# Side-chain swaps in a nanobody against a PIN domain-containing protein

The target is a PIN domain-containing protein from Gammaproteobacteria.

Target sequence: MILVDTAIWVNHLHQRNEELSALLDNDAILIHPFVIGELACGSLRHRRRVLTGLHEIPSIDMVSNRGVMDFIERNALFSVGIGWIDAHLLAATARTEGCQLWTRDKRLQFQAERLNISHSCVYA

Starting nanobody sequence: QVQLQESGGGLVQAGGSLRLSCAASGNISSIDDMGWYRQAPGKEREFVAGITFRRTGYADSVKGRFTISRDNAKNTVYLQMNSLKPEDTAVYYCAAPDSKSNDLYWGQGTQVTVSS

Predicted complex (target, then binder):
């Protein structure tokens, strides 16, 4: 299963991403409620249709705010250039067996790789 | 600008050991994390090991055999590679994410060749 960050969703909604489309067709995608929330704060073409479609995607089990605070400390995720929502994505991915995080943010990807939960990206 | 310089690569027989070094220099104030990646011929570059402060992480293929460590006074990270296998043959790259921007700095690479 693959959890996809907000930036990849934004790009896909602007210009179709072939890998994401294939993963969706194979039921290999989970979505985080905070990613839906971030997308909902943006400018969405066909907003109602898009948000309805995002809610049809299986949701990953969230880690509580306290659980994410503990996760940050245990894994030294402070001062590394990632945010609160990023930490939530990492924690939810790490909790979910067989799940990997897909991101294009190099700082977040480095941490996901260190935690052994990264979906592979091609480095240029 | 940040420069990363790897050293310590070479030819070694299977079961042997090597220690790689990566020295960071230049404008390193935003460099808090460092790691090692490798690329075998015909394969994509893959993560090997990373260190954030004192927290380390390893790819499954190297866990228990490789150890990453850091000397903050020298701005240098090391990769101790033990029990080397022919499958470990690759160019090894040092990398450092910039904590204040979305930049990832790479070294030039050092060749590790493990003969059977």
């Amino acid at each position: 299963m693959i959890l996809v960050d907000t930036a990849i969703w934004v790009n896909h909604l602007h210009q179709r991403n072939e890998e994401l489309s294939a993963l969706l067709d194979n039921d290999a995608i989970l979505i985080h409620p905070f990613v839906i929330g971030e997308l909902a704060c943006g400018s969405l073409r066909h907003r109602r249709r898009v948000l309805t479609g995002l809610h049809e995607i299986p949701s990953i089990d969230m880690v509580s705010n306290r659980g994410v605070m503990d996760f940050i400390e245990r894994n030294a995720l402070f001062s590394v250039g990632i945010g609160w929502i990023d930490a939530h994505l990492l924690a939810a991915t790490a909790r979910t067996e067989g799940c990997q995080l897909w991101t294009r943010d190099k700082r977040l990807q480095f941490q996901a790789e260190r935690l052994n939960i990264s979906h592979s990206c091609v480095y240029a | 600008q940040v420069q990363l310089q790897e050293s310590g690569g070479g030819l070694v027989q299977a079961g042997g050991s090597l220690r790689l070094s990566c020295a960071a220099s230049g404008n390193i104030s935003s460099i808090d994390d460092m790691g090692w990646y490798r690329q075998a011929p015909g394969k994509e570059r893959e993560f090997v090991a990373g260190i954030t402060f004192r927290r380390t992480g390893y790819a499954d293929s190297v866990k228990g055999r490789f150890t990453i460590s850091r000397d903050n006074a020298k701005n240098t990270v090391y990769l101790q590679m033990n029990s080397l296998k022919p499958e470990d043959t690759a160019v090894y790259y040092c990398a450092a994410p910039d904590s204040k921007s979305n930049d990832l700095y790479w070294g030039q690479g050092t060749q590790v060749t493990v003969s059977s």

All structures and outcomes here are computed predictions, and none has been confirmed by experiment.

## Round 1: Leu104 to Tyr

Swapping the binder's Leu104 to Tyr (numbering is sequential along each chain) brings a large predicted loss against the starting design, our first reference. This CDR3 leucine rests against the target's Lys106 and Tyr123. The variant cannot be placed reliably, so we can only infer that a long, rigid phenol suits that spot less well than a compact aliphatic chain.

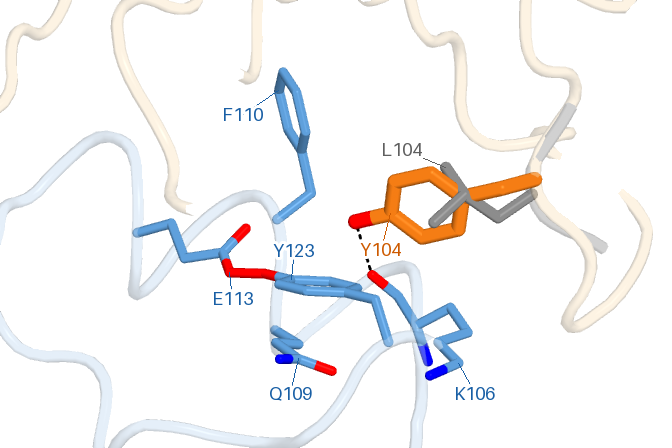
Leu104 to Tyr, with the old side chain in gray, the new one in orange, and target residues including Lys106, Phe110 and Tyr123 in blue. Each close-up shows one of several predicted models, with close polar atoms joined by dashes; the text follows the consensus of the predictions, so the two can differ.

## Round 2: Arg55 to Lys

With Arg55 to Lys in CDR2, predicted affinity decreases. The arginine hydrogen-bonds to the backbone of target Arg74 and leans on target Ala76. Lysine keeps the charge but lacks the broad guanidinium donor, which may matter in this background, although its pose is too uncertain to tell.

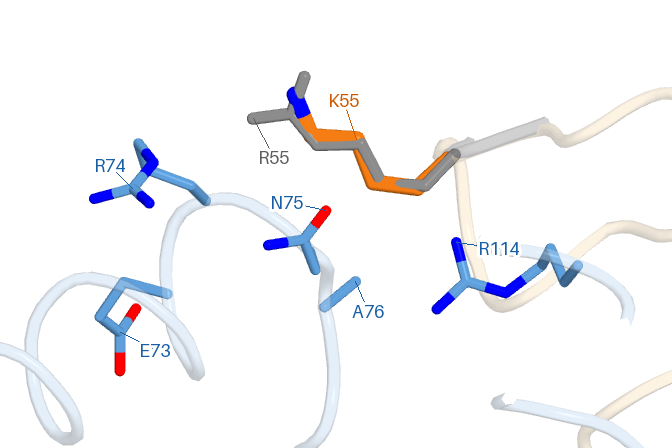
Arg55 to Lys beside the target's Arg74, Asn75 and Ala76.

## Round 3: Pro97 to Leu

Pro97 to Leu, in CDR3, sends computed binding sharply down. Proline sits against the target's Arg107 and Phe110, offering a small nonpolar surface while restraining its own backbone. Leucine yields no dependable pose; its extra bulk, a looser loop or both could be responsible.

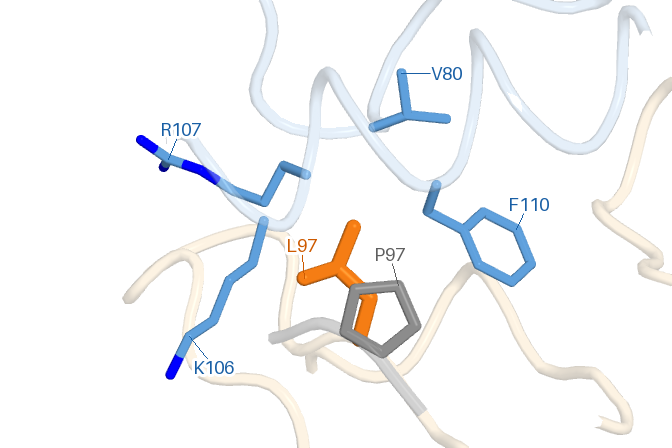
Pro97 to Leu, overlaid on the reference pose near target Arg107 and Phe110.

## Round 4: Thr52 to Val

The variant carrying Thr52 to Val in CDR2 is expected to be a much weaker binder. Threonine touches the target's Ala76 and Arg114 and hydrogen-bonds to its Gln111 and Arg114. Valine has nearly the same shape, with a methyl in place of the hydroxyl. Even without a trustworthy structure for the variant, that comparison suggests the hydroxyl matters.

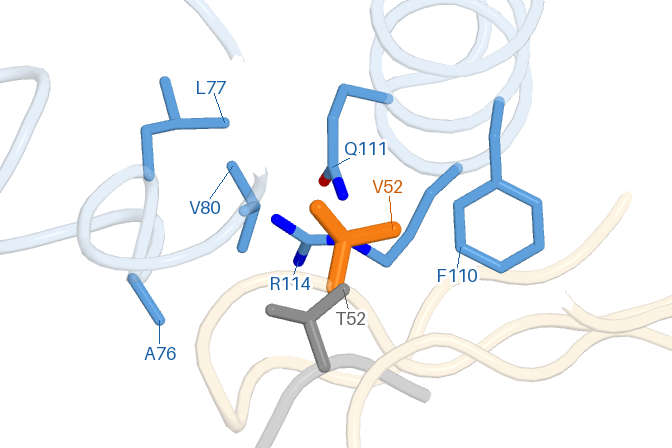
Thr52 to Val, overlaid on the reference pose among target Ala76, Gln111 and Arg114.

## Round 5: Met34 to Val

Changing Met34 to Val in CDR1 gives a heavy predicted loss. Methionine only grazes target Phe110 and the variant's placement is uncertain, so contacts do not explain this. The position usually faces a nanobody's core, where a shorter, branched residue might disturb support for the loop.

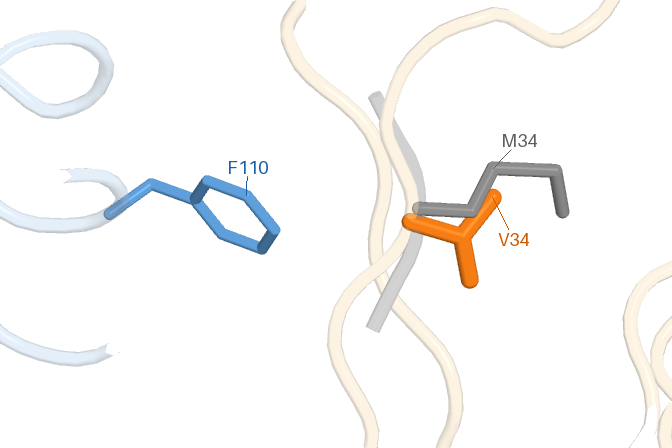
Met34 to Val, superimposed on the reference pose with target Phe110.

## Round 6: Arg55 to Lys and Leu104 to Tyr

When Arg55 to Lys and Leu104 to Tyr are combined, predicted affinity decreases steeply. The pair alters the residues facing target Arg74 and Ala76 on one side and target Lys106 and Tyr123 on the other. No reliable complex emerges, and neither swap rescues the other.

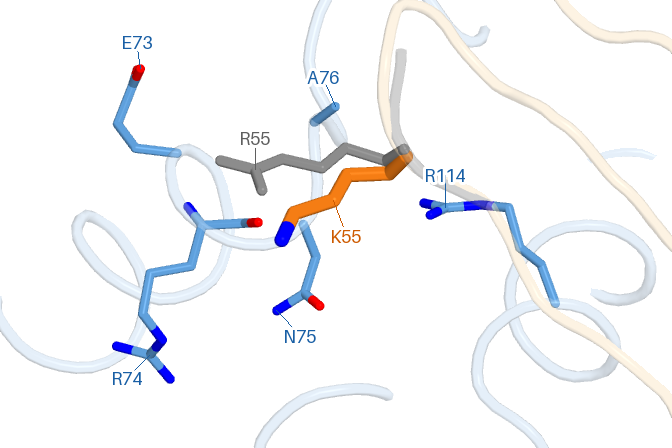
Arg55 to Lys, one swap of the pair, near target Arg74 and Ala76.

## Round 7: Thr52 to Ser

Thr52 to Ser leaves computed binding essentially unchanged. Serine still touches target Arg114, but trades the hydrogen bonds to target Gln111 and Arg114 for one to the backbone of target Ala76. Elsewhere, the binder's Arg55 and Asn102 gain packing against target Arg74 and Asp105, respectively, and its Ser101 backbone bonds to target Arg107. Set beside valine, this suggests that a small hydroxyl-bearing residue is what counts. The reference keeps threonine.

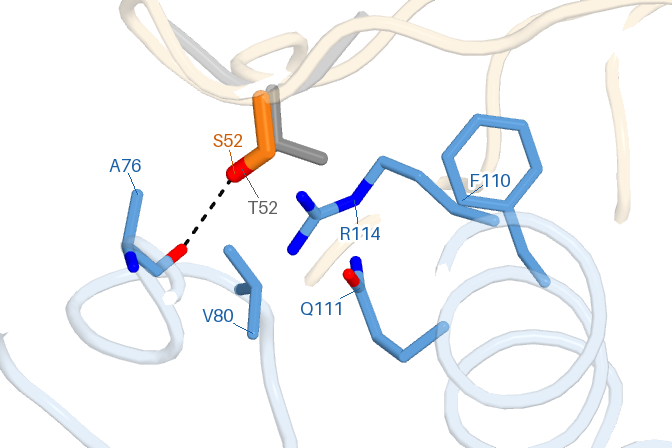
Thr52 to Ser with the target's Ala76, Gln111 and Arg114.

## Round 8: Asp33 to Glu

A large predicted loss follows Asp33 to Glu in CDR1. Aspartate lies against the target's Val80 and Phe110, whereas glutamate's contacts cannot be assigned with confidence. Since the charge is conserved, the likely problem is an extra methylene in a tight space.

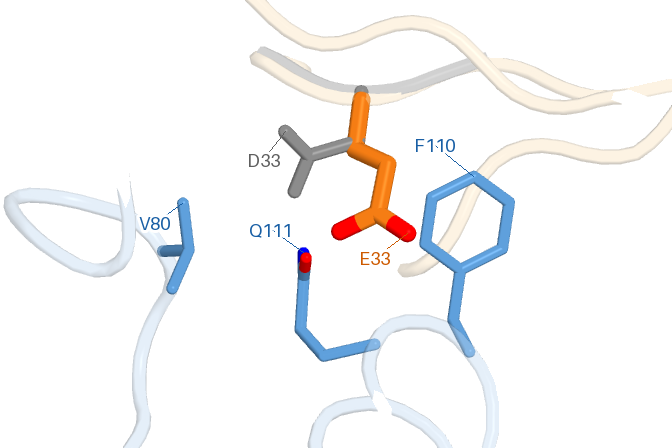
Asp33 to Glu, overlaid on the reference pose beside target Val80, Phe110 and Gln111.

## Round 9: Gly35 to Ile and Thr56 to Phe

Pairing Gly35 to Ile in CDR1 with Thr56 to Phe in CDR2 makes computed binding go far down. The original residues just brush target Phe110 and Arg114, respectively. Both swaps add bulk and could crowd the interface or the nanobody's own fold, but the pose is unresolved and neither can be singled out.

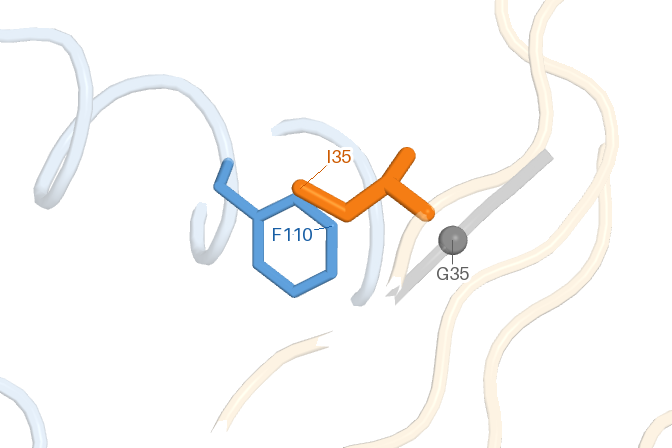
Gly35 to Ile, superimposed on the reference pose next to target Phe110.

## Round 10: Ser101 to Gly and Leu104 to Gln

With Ser101 to Gly and Leu104 to Gln, both in CDR3, the design is expected to be a far weaker binder. Serine has only glancing contact with target Arg107, while leucine meets target Lys106 and Tyr123. Glycine may loosen the loop, and glutamine puts a polar amide at a nonpolar contact. Either could contribute, and there is no credible pose to inspect.

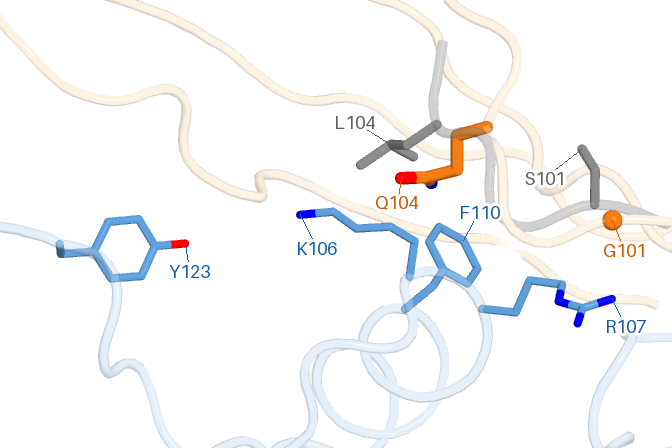
Ser101 to Gly and Leu104 to Gln near target Lys106, Arg107 and Tyr123.

## Round 11: Ser101 to Arg

Ser101 to Arg gives a predicted gain and becomes the new reference. Where serine hardly reaches target Arg107, arginine hydrogen-bonds to it through its own backbone, so the benefit may come from how the loop sits more than from the added charge.

Other binder contacts shift too. Phe53 meets target Ala76, the Arg55 backbone bonds to target Arg114, and Asn102 moves its packing from target Lys106 to Asp105.

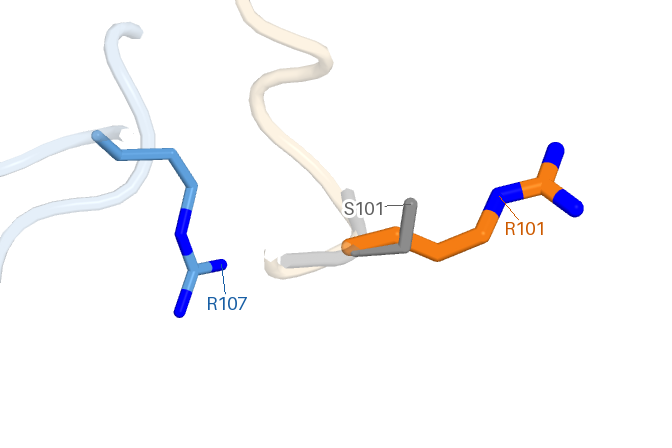
Ser101 to Arg alongside target Arg107.

## Round 12: Tyr58 to Pro

Predicted affinity decreases greatly with Tyr58 to Pro in CDR2. Tyrosine only skims the target's Arg114 and Asn116, so direct contacts explain little. Proline removes a backbone NH and may distort the strand here, though the variant is not placed well enough to confirm that.

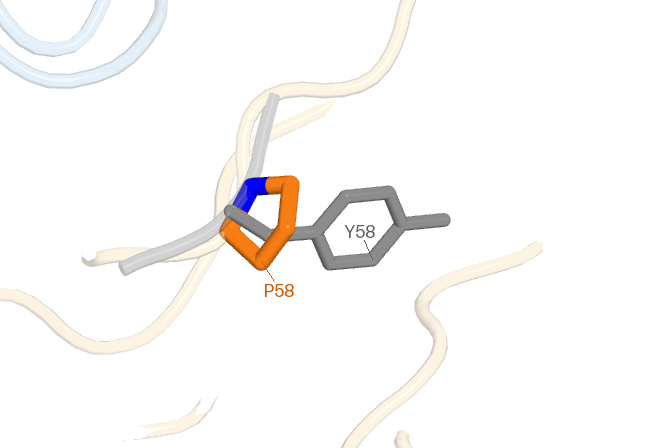
Tyr58 to Pro, with no target residue near enough to be drawn.

## Round 13: Thr52 to Asp

Thr52 to Asp produces a severe predicted loss. Threonine's hydrogen-bond partners are target Gln111 and Arg114, and a carboxylate might seem a natural match for the arginine, yet no convincing complex forms. Together with valine and serine, this points to a site suited to a small, neutral hydroxyl, perhaps because a charge is costly to bury there.

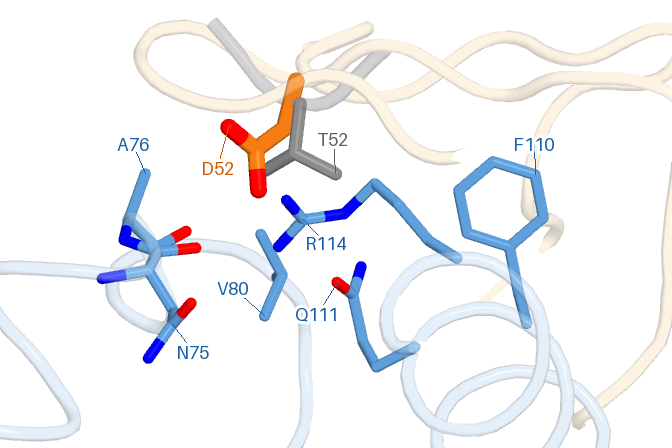
Thr52 to Asp, overlaid on the reference pose with target Ala76, Gln111 and Arg114.

## Round 14: Phe53 to Arg

Computed binding goes up with Phe53 to Arg in CDR2, and the swap is carried forward. Arginine preserves the packing against target Ala76 and Phe78 and adds hydrogen bonds to the backbone of both. It plausibly suits this target loop by combining an aliphatic stem with hydrogen-bond donors. In the binder's framework, Tyr37 also picks up packing against target Glu113.

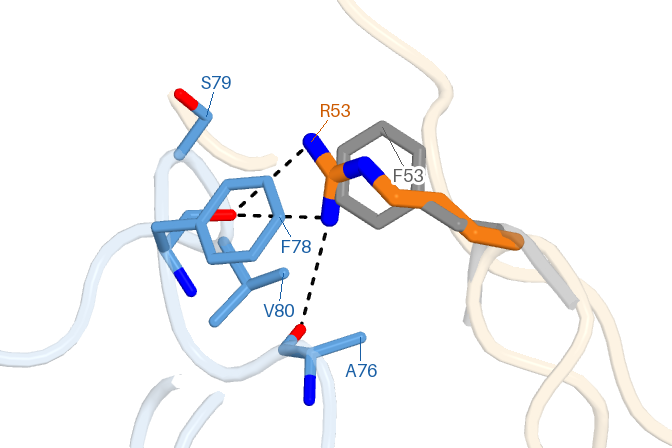
Phe53 to Arg against the target's Ala76, Phe78, Ser79 and Val80.

## Round 15: Asp32 to Asn and Arg55 to Lys

With Asp32 to Asn in CDR1 and Arg55 to Lys in CDR2, predicted affinity increases, and both enter the reference. Aspartate scarcely contacts target Ser79, whereas asparagine, whose amide can donate a hydrogen bond, bonds to its backbone. Lysine gives up the bond to target Arg74 but still lies against target Asn75 and Ala76, with its backbone bonded to target Arg114. The binder also gains Tyr37 packing against target Phe110 and Arg101 backbone bonding to target Arg107.

Lysine alone is a predicted loss in round 2, so it is tempting to credit Asn32. The background has changed since then, however, and no variant isolates the asparagine.

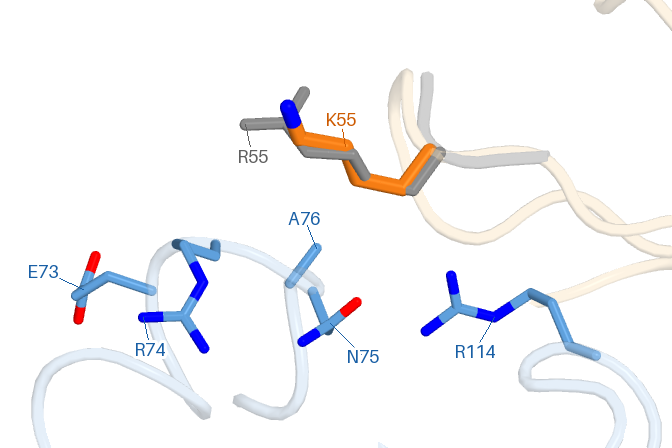
Arg55 to Lys among target Arg74, Asn75, Ala76 and Arg114.

## Round 16: Arg53 to Pro and Lys55 to Val

Arg53 to Pro together with Lys55 to Val drives computed binding a long way down. Proline holds no consistent contact where arginine engages target Ala76 and Phe78, and valine retains only target Asn75. The binder's Thr52 also loses its bonds to target Gln111 and Arg114, and its Asp33 leaves target Val80, suggesting a rearrangement around CDR2. Binder Arg54 finds a salt bridge and a hydrogen bond with target Glu73 and touches target Phe78, but these do not compensate.

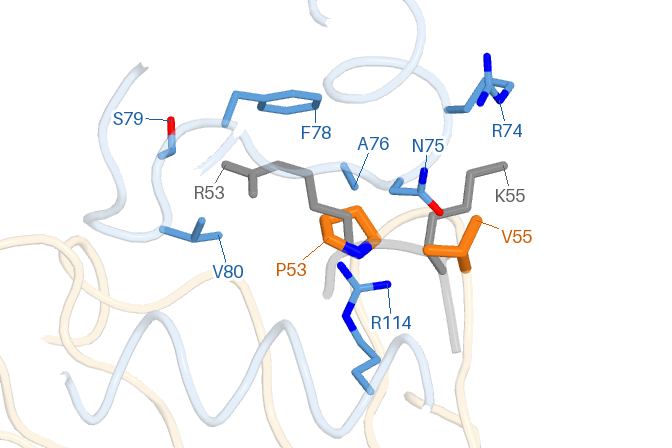
Arg53 to Pro and Lys55 to Val near target Asn75, Ala76, Phe78 and Arg114.

## Round 17: Arg53 to Tyr and Leu104 to Ile

After Arg53 to Tyr and Leu104 to Ile, predicted affinity stays about level, and the reference stands. Tyrosine reproduces arginine's packing against target Ala76 and Phe78 and its bond to the Phe78 backbone. Isoleucine keeps target Lys106 but shifts from target Tyr123 to Val122, which the binder's Glu44 no longer touches. Both look like workable substitutes, although opposing effects could be cancelling.

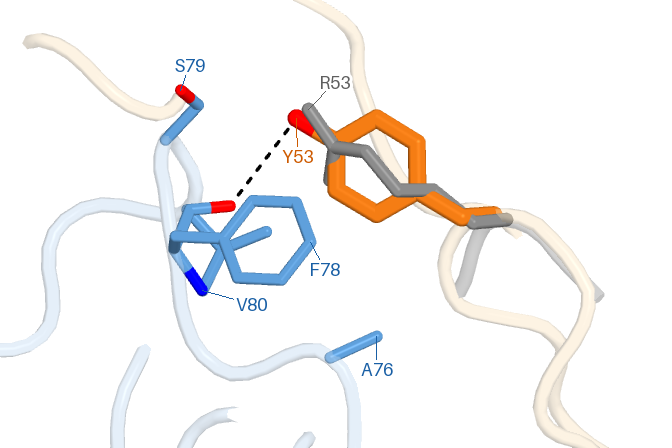
Arg53 to Tyr beside target Ala76 and Phe78.

## Round 18: Asp33 to Phe and Pro97 to Phe

A design with Asp33 to Phe and Pro97 to Phe is expected to be a much weaker binder. In the reference, both small residues touch target Phe110; aspartate also meets target Val80 and bonds to target Gln111, while proline meets target Arg107. The variant docks differently, with Phe33 against target Phe110 and Arg114, and Phe97 against target Arg114 and Leu115. The original arrangement probably has no room for both rings.

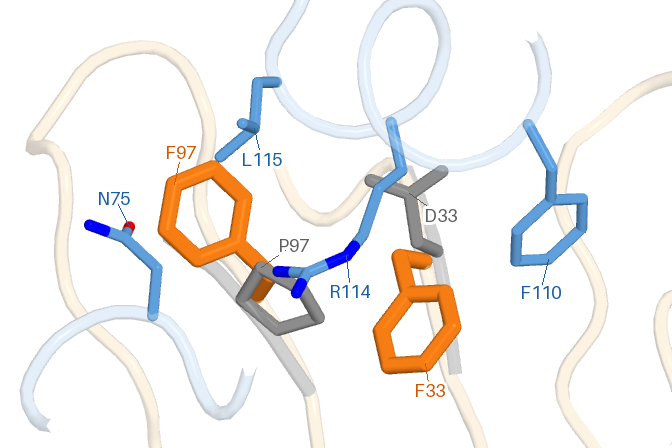
Asp33 to Phe and Pro97 to Phe, with the old binder overlaid on the new pose, near target Phe110, Arg114 and Leu115.

## The resulting design

The best design is the reference from round 15, carrying Asp32 to Asn, Phe53 to Arg, Arg55 to Lys and Ser101 to Arg. Its interface is confidently modelled, and it is expected to be a much stronger binder than the start.

Final sequence: QVQLQESGGGLVQAGGSLRLSCAASGNISSINDMGWYRQAPGKEREFVAGITRRKTGYADSVKGRFTISRDNAKNTVYLQMNSLKPEDTAVYYCAAPDSKRNDLYWGQGTQVTVSS

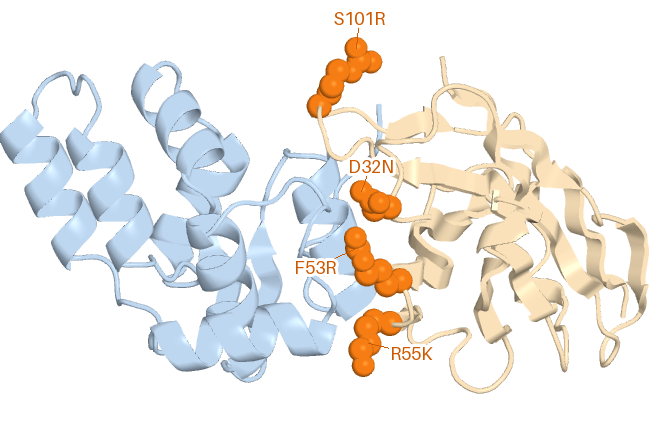
The whole final complex, with the target in pale blue, the binder in pale orange and the side chains that differ from the start as orange spheres.

## What this target wants from a binder

The predictions favor compact binder residues against the target helix bearing Arg107, Phe110, Gln111 and Arg114: Asp33, Pro97 and a small hydroxyl, Thr or Ser, at 52. Position 104 does best with an aliphatic side chain beside target Lys106, either Leu or possibly Ile. The framework contributes as well, though no swap tests it. Tyr37 and Phe47 lie along that helix, Asp60 bonds to target Asn116, and Glu44 and Trp106 meet target Val122 and Tyr123.

Around this core, predicted gains accompany hydrogen bonds involving backbone atoms. Position 53 favors a residue that both packs and bonds to the target loop at Phe78, as Arg does and Tyr appears to. Arg101 is favored, with its backbone bonded to target Arg107, and so is Asn32, which reaches the backbone of target Ser79 but is tested only alongside Lys55.

The predictions argue against extra bulk at binder positions 33 and 97, Val or Asp at 52, Tyr at 104, Val at 34 and Pro at 58. The pairs Ile35 with Phe56, Gly101 with Gln104, and Pro53 with Val55 are also disfavored. Positions 34 and 58 show that a residue with little target contact is not necessarily free to change.